The target is the chemotaxis protein methyltransferase CheR from the PVC group, possibly a single domain of it.

Target sequence: MDREQSGDTVTKAQESPSPSGHRLLVVDDNQDAADSLAMLLRLHGHEVRVAHSGQAALEATKAFNPGLIFLDIGMPGMDGFEVARRVRKTPGLEDVVLAALTGWGQQVDRRRTAEAGFDHHLVKPPDPKVVEGLRAGLKRREGQ

Starting minibinder: MSERLKETFKFFARLYKKTVKAVEDFLKNPEDEKLLKKVIERIEELSYFFYQLTKYMKKKFLN

Structure prediction before any mutation:
Amino acid sequence: MDREQSGDTVTKAQESPSPSGHRLLVVDDNQDAADSLAMLLRLHGHEVRVAHSGQAALEATKAFNPGLIFLDIGMPGMDGFEVARRVRKTPGLEDVVLAALTGWGQQVDRRRTAEAGFDHHLVKPPDPKVVEGLRAGLKRREGQ
Amino acid sequence: MSERLKETFKFFARLYKKTVKAVEDFLKNPEDEKLLKKVIERIEELSYFFYQLTKYMKKKFLN
């Protein structure tokens, strides 16, 4: 089922097709940073949405159902650790790939990010081509 | 040329204009640490975007 792109759209059932690895969410309170990454990812053929706060990220995740989230963990208010924990507690989103984005010079304990549910750690700004390696991680969802 | 690439060039132009504006603001008040930080941030973002766009275009059109 997840390896098929066919339109088995069992009508408007709430079970949407599994998120594809090319639906990406970029979360960063710095709007130009988020937009820059999103624009580059779109240029590389991905469908991308942006969110500028932790709360907006949670809402966008439910509405857009992304396969991969780039998530700035240093946001004010609801930080990226809290977003990651909430995503992991949401039924149906257990397989979303979470990539933590850290600012230059930030020290982030890999144990702490793993405990929050992040799959990857990247220093801002990431090369858009990293998605190819992160998409390889998406294969684990269905026994690629 | 794809519409995505056209939008990308338009976005580059906007980043460029924002960077120029930040430099102009800084030059009016060159002792303001926050304005200098803004200039550095704008230059860093513009440089990142420009570099990645150039890499994409070279691979797409010159290789």

All structures and changes in binding described here come from a computational model, and none was measured in the laboratory.

The first mutant, E24->N, leaves the modelled interaction about the same. Position 24, in the binder's first helix, makes no steady target contact as either glutamate or asparagine. Binder R4 gains a hydrogen bond to the backbone of target R42, without evident benefit. The starting sequence remains the best design so far.

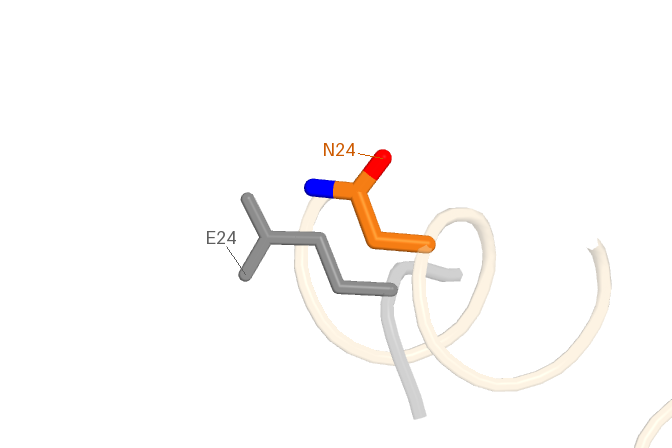
E24->N, with no target residue near enough to draw; close-ups show the old side chain in gray, the new one in orange and target residues in blue. These views use one predicted model apiece and draw its polar contacts as dashes; only those that persist from model to model count as bonds in the text.

R14->Y/K59->E gives a predicted gain. Binder R14 has no steady partner, whereas the tyrosine lies against target D32 and hydrogen-bonds to it. In the second helix, binder K59 sits near the like charge of target K129, and glutamate turns that pairing into a salt bridge. Binder R4 loses its contact with target L43. Either mutation could account for the gain, and both are carried forward in the best design so far.

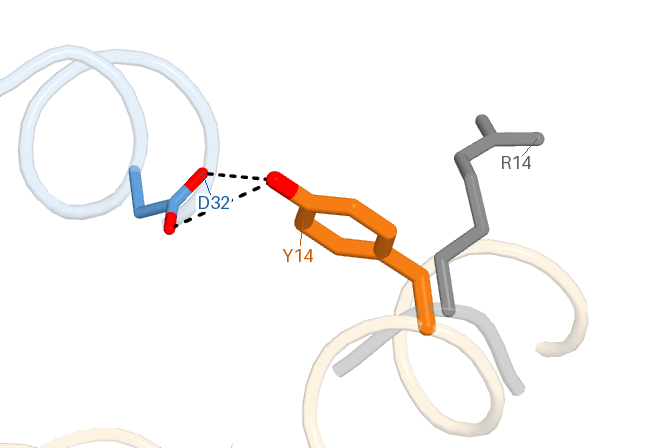
R14->Y with target D32.

L53->F/K60->T is expected to hurt and is not kept. Binder L53 only grazes target L40 and L43. Phenylalanine rests more fully against L43, but binder L5 loses its hold on that same residue, so one hydrophobic contact may simply replace another. Position 60 has no steady target contact before or after, and the two mutations' effects cannot be separated.

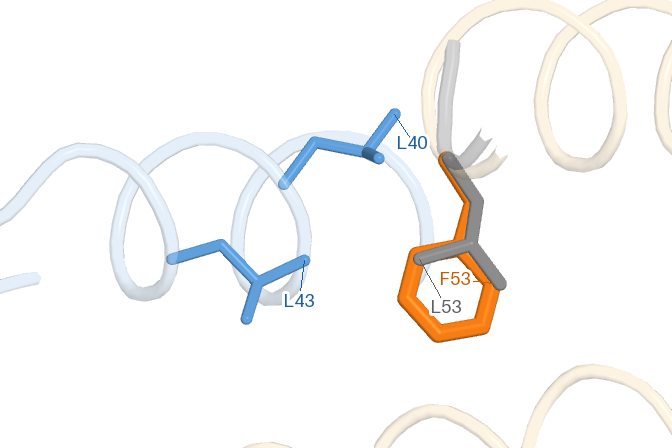
L53->F with target L40 and L43.

With F11->Y/F49->A, the modelled interaction gets much weaker, and the mutant is dropped. Binder F11 normally covers target D35, S36 and M39, while F49 covers S36, M39 and L40 from the other helix. The model cannot place the mutant reliably, so its contacts are unknown. Removing one ring and adding a hydroxyl to the other plausibly disrupts their shared packing around target M39.

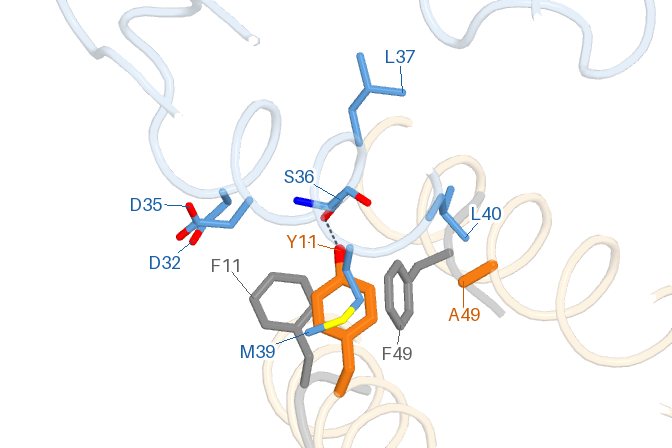
F11->Y/F49->A with target residues including D35, S36, M39 and L40.

Y56->L/E59->M brings a large predicted loss and is discarded. In the best design so far, binder Y56 lies against target L43 and H44 and hydrogen-bonds to the L43 backbone, and binder E59 pairs with target K129. The mutant's position on the target is uncertain. Leucine cannot make that side-chain hydrogen bond, nor methionine the salt bridge, and either shortcoming may contribute.

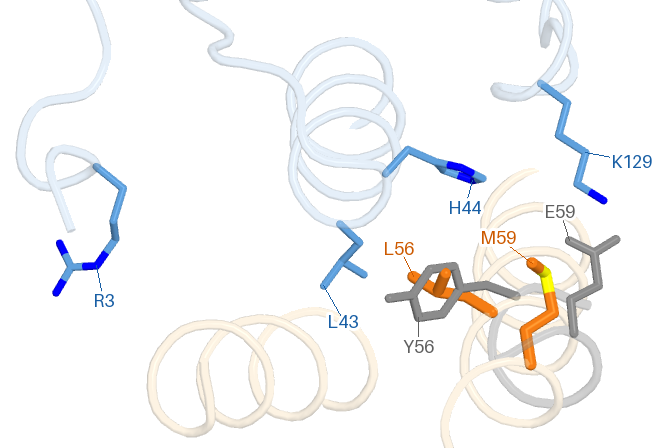
Y56->L/E59->M with target residues including L43, H44 and K129.

The Q52->F mutant is expected to be a weaker binder and is set aside. Phenylalanine touches the same target residues as glutamine, L40, D127 and P128, and binder R4 regains target L43. These contacts do not explain the loss, although a rigid, nonpolar ring may suit the space beside the charged D127 less well than a flexible amide.

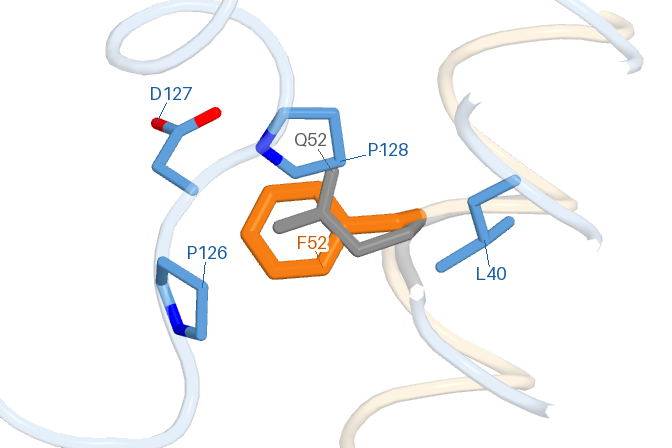
Q52->F with target L40, P126, D127 and P128.

R4->Y/E7->D is far inferior by the score and is not adopted. Near the start of the first helix, binder R4 leans against target R42, and binder E7 just brushes target M39. No dependable placement emerges for the mutant. Such light contacts hardly explain so large an effect, though aspartate is generally less favorable in helices than glutamate.

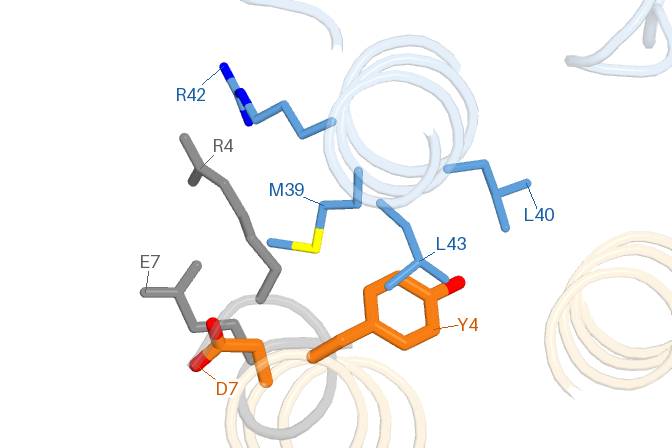
R4->Y/E7->D laid onto the earlier design's pose, with target M39, L40, R42 and L43.

For Q52->W the predicted loss is large, and glutamine stays. Tryptophan still meets target L40, D127 and P128, but the salt bridge from binder K55 to D127 disappears. Binder L5 also loses target L43, while binder R4 gains it. Since tryptophan fares worse than phenylalanine, growing bulk here probably disturbs the surrounding interface.

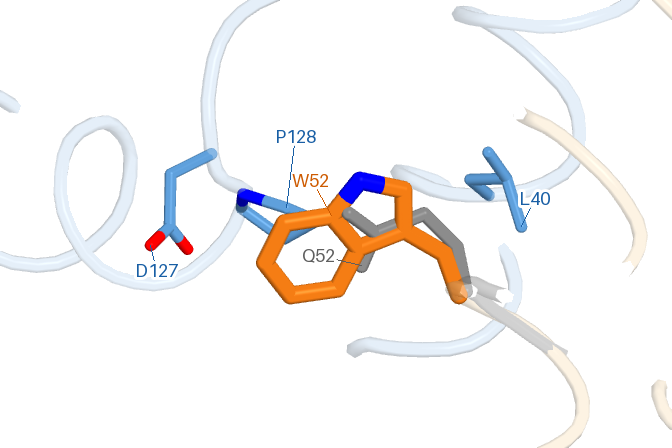
Q52->W with target L40, D127 and P128.

E45->I makes the modelled interaction stronger. The binder's glutamate hydrogen-bonds to target S36, whereas isoleucine settles against target D32 and A33. Binder R42 adds close packing to its salt bridge with D32, and binder Y56 loses its hydrogen bond to the backbone of target L43. Better nonpolar contact and the removal of a negative charge near D32 may outweigh the two lost hydrogen bonds. The mutation joins R14->Y/K59->E in the best design so far.

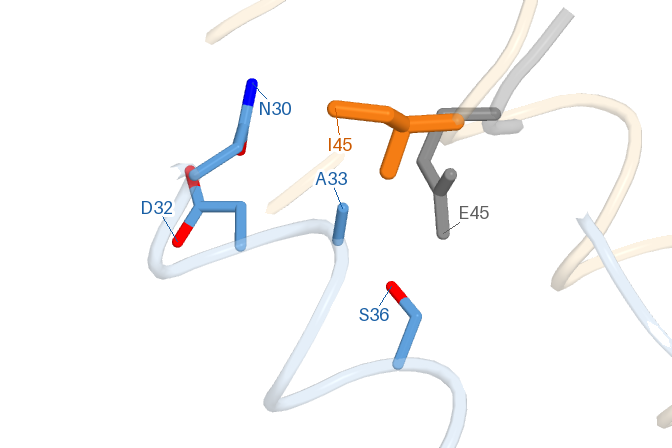
E45->I with target N30, D32, A33 and S36.

L53->Y/E59->D is expected to hurt considerably and is not retained. Binder L53 sits at the edge of target L40 and L43, and binder E59 forms the salt bridge to target K129. The model gives no trustworthy arrangement for the mutant. Tyrosine may be too bulky beside the leucines, or aspartate too short to reach the lysine, but neither is tested alone.

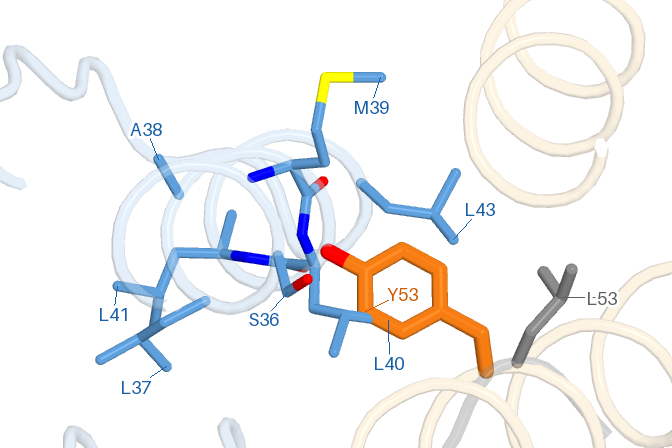
L53->Y laid onto the earlier design's pose, with target residues including M39, L40 and L43.

R42->I/Q52->T produces a predicted loss and is passed over. Isoleucine at binder position 42 still touches target D32 but cannot form the salt bridge. Threonine at 52 keeps target L40 and P128 but no longer reaches D127. Elsewhere, binder K18 gains packing against D32 while Y14 loses it, and binder Y48 loses target S36. Each mutation gives up an interaction with an aspartate, so both may contribute.

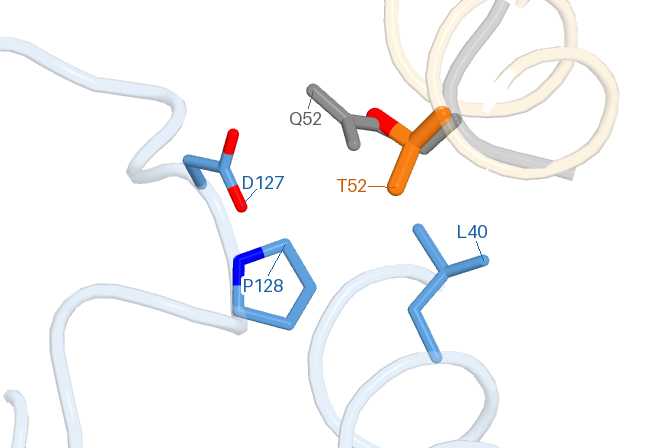
Q52->T with target L40, D127 and P128.

The modelled interaction gets weaker with I45->M/Q52->V, and neither mutation is kept. Methionine preserves the contacts of isoleucine with target D32 and A33. Valine, like threonine, retains target L40 and P128 but misses D127. Binder L15 also loses target D32, and binder Y48 loses target S36. The repeated pattern suggests that position 52 needs glutamine's reach, though methionine may share in the loss.

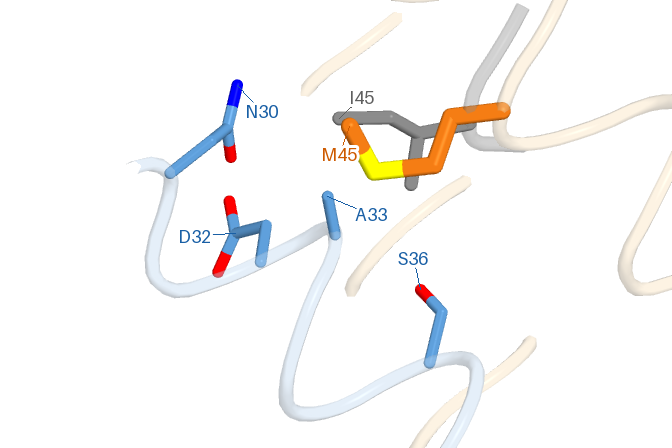
I45->M with target N30, D32, A33 and S36.

E44->D is about level by the score, so the best design so far is unchanged. Neither side chain at binder position 44 makes steady contact with the target, and the mutation preserves the charge, which probably explains the indifference.

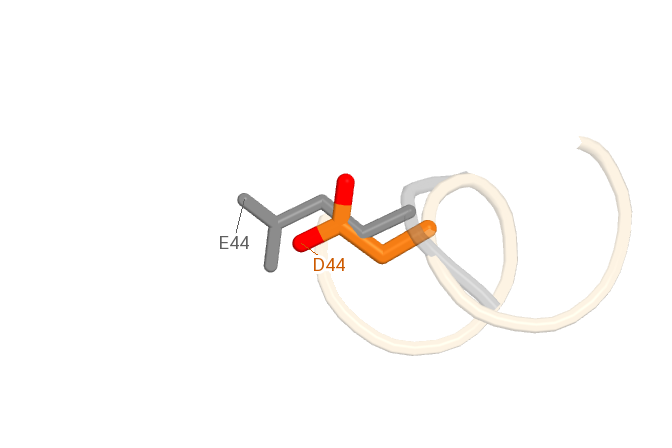
E44->D, with no target residue near enough to draw.

The R42->F mutant is expected to be a much weaker binder and is rejected. The ring still touches target D32, but the salt bridge is gone. Binder R4 also loses target R42, and binder Y48 loses target S36. This single mutation suggests that contact alone is not enough at binder position 42, where the neighboring carboxylate favors a positive partner.

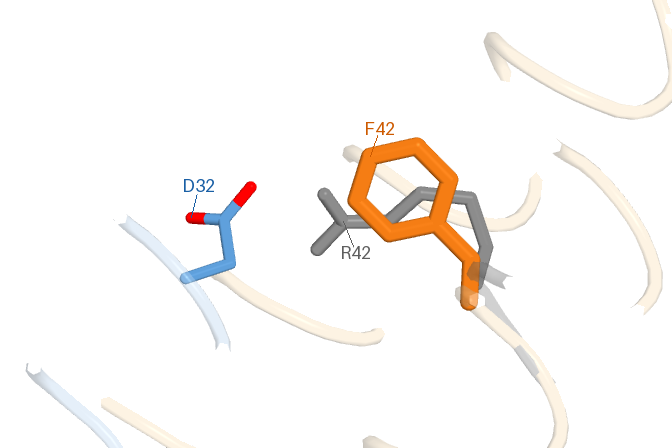
R42->F with target D32.

R42->K/Y48->M is inferior by the score and is not carried forward. Lysine keeps the salt bridge to target D32 but lacks arginine's packing against it, although binder K18 gains such a contact. Binder Y48 spans target S36, L40 and P125 and hydrogen-bonds to the P126 backbone, whereas methionine keeps only P125. Binder F49 also loses target M39. The missing tyrosine is a plausible cause, but lysine's share is unresolved.

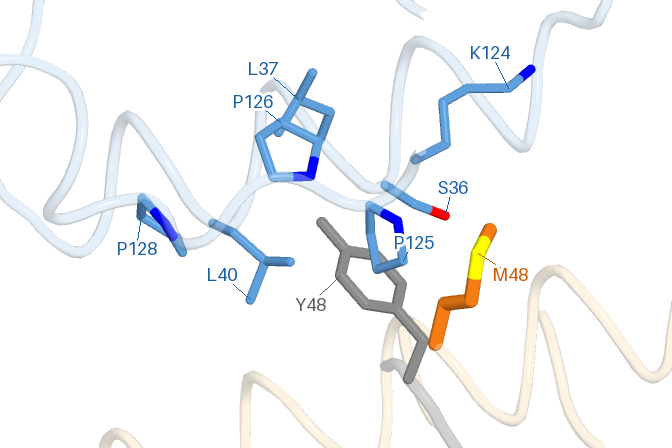
Y48->M with target residues including S36, L40, P125 and P126.

Y56->N/E59->P leads to a large predicted loss and is discarded. Asparagine hydrogen-bonds to target H44 but gives up the tyrosine's packing against target L43 and H44. Proline makes no steady target contact, so the salt bridge to target K129 is lost, and it may also distort the end of the binder's helix. Binder L5 loses target L43 as well.

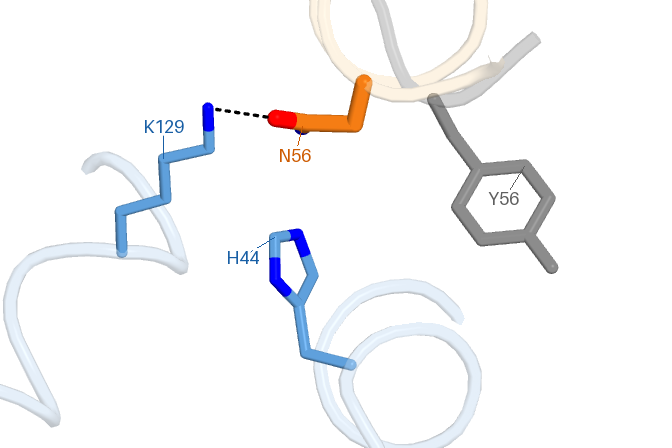
Y56->N with target H44 and K129, the old binder laid onto the new pose.

The best design overall carries R14->Y/E45->I/K59->E. Its interface is modelled with confidence, and it is expected to be a much stronger binder than the starting design.

Final minibinder: MSERLKETFKFFAYLYKKTVKAVEDFLKNPEDEKLLKKVIERIEILSYFFYQLTKYMKEKFLN

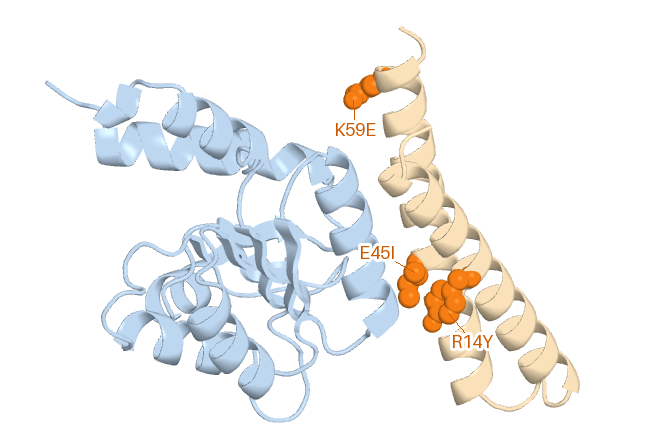
The final complex, with the target in pale blue, the binder in pale orange and side chains that differ from the start as orange spheres.

The predictions favor a binder that covers the target's helical patch of S36, M39, L40 and L43 with hydrophobic side chains and matches the charges on either side. Binder F11, F49, Y48 and Y56 provide the aromatic cover, supported by L5, with Y48 also bonding to the backbone of target P126. Around target D32, the favored set is binder K18 and R42 for salt bridges, Y14 for a hydrogen bond, and L15 and I45 for packing. At the target's 125–129 stretch, it is a slender, polar Q52, a positive K55 facing target D127 and a negative E59 facing target K129.

The predictions disfavor aromatic side chains at binder position 52, phenylalanine at 42, and glutamate rather than isoleucine at 45. Evidence from double mutants, which is less certain, also argues against shortening binder Q52, shrinking the aromatic residues, enlarging L53 or replacing E59. The conservative mutations at binder positions 24 and 44, which make no steady target contact, have little predicted effect.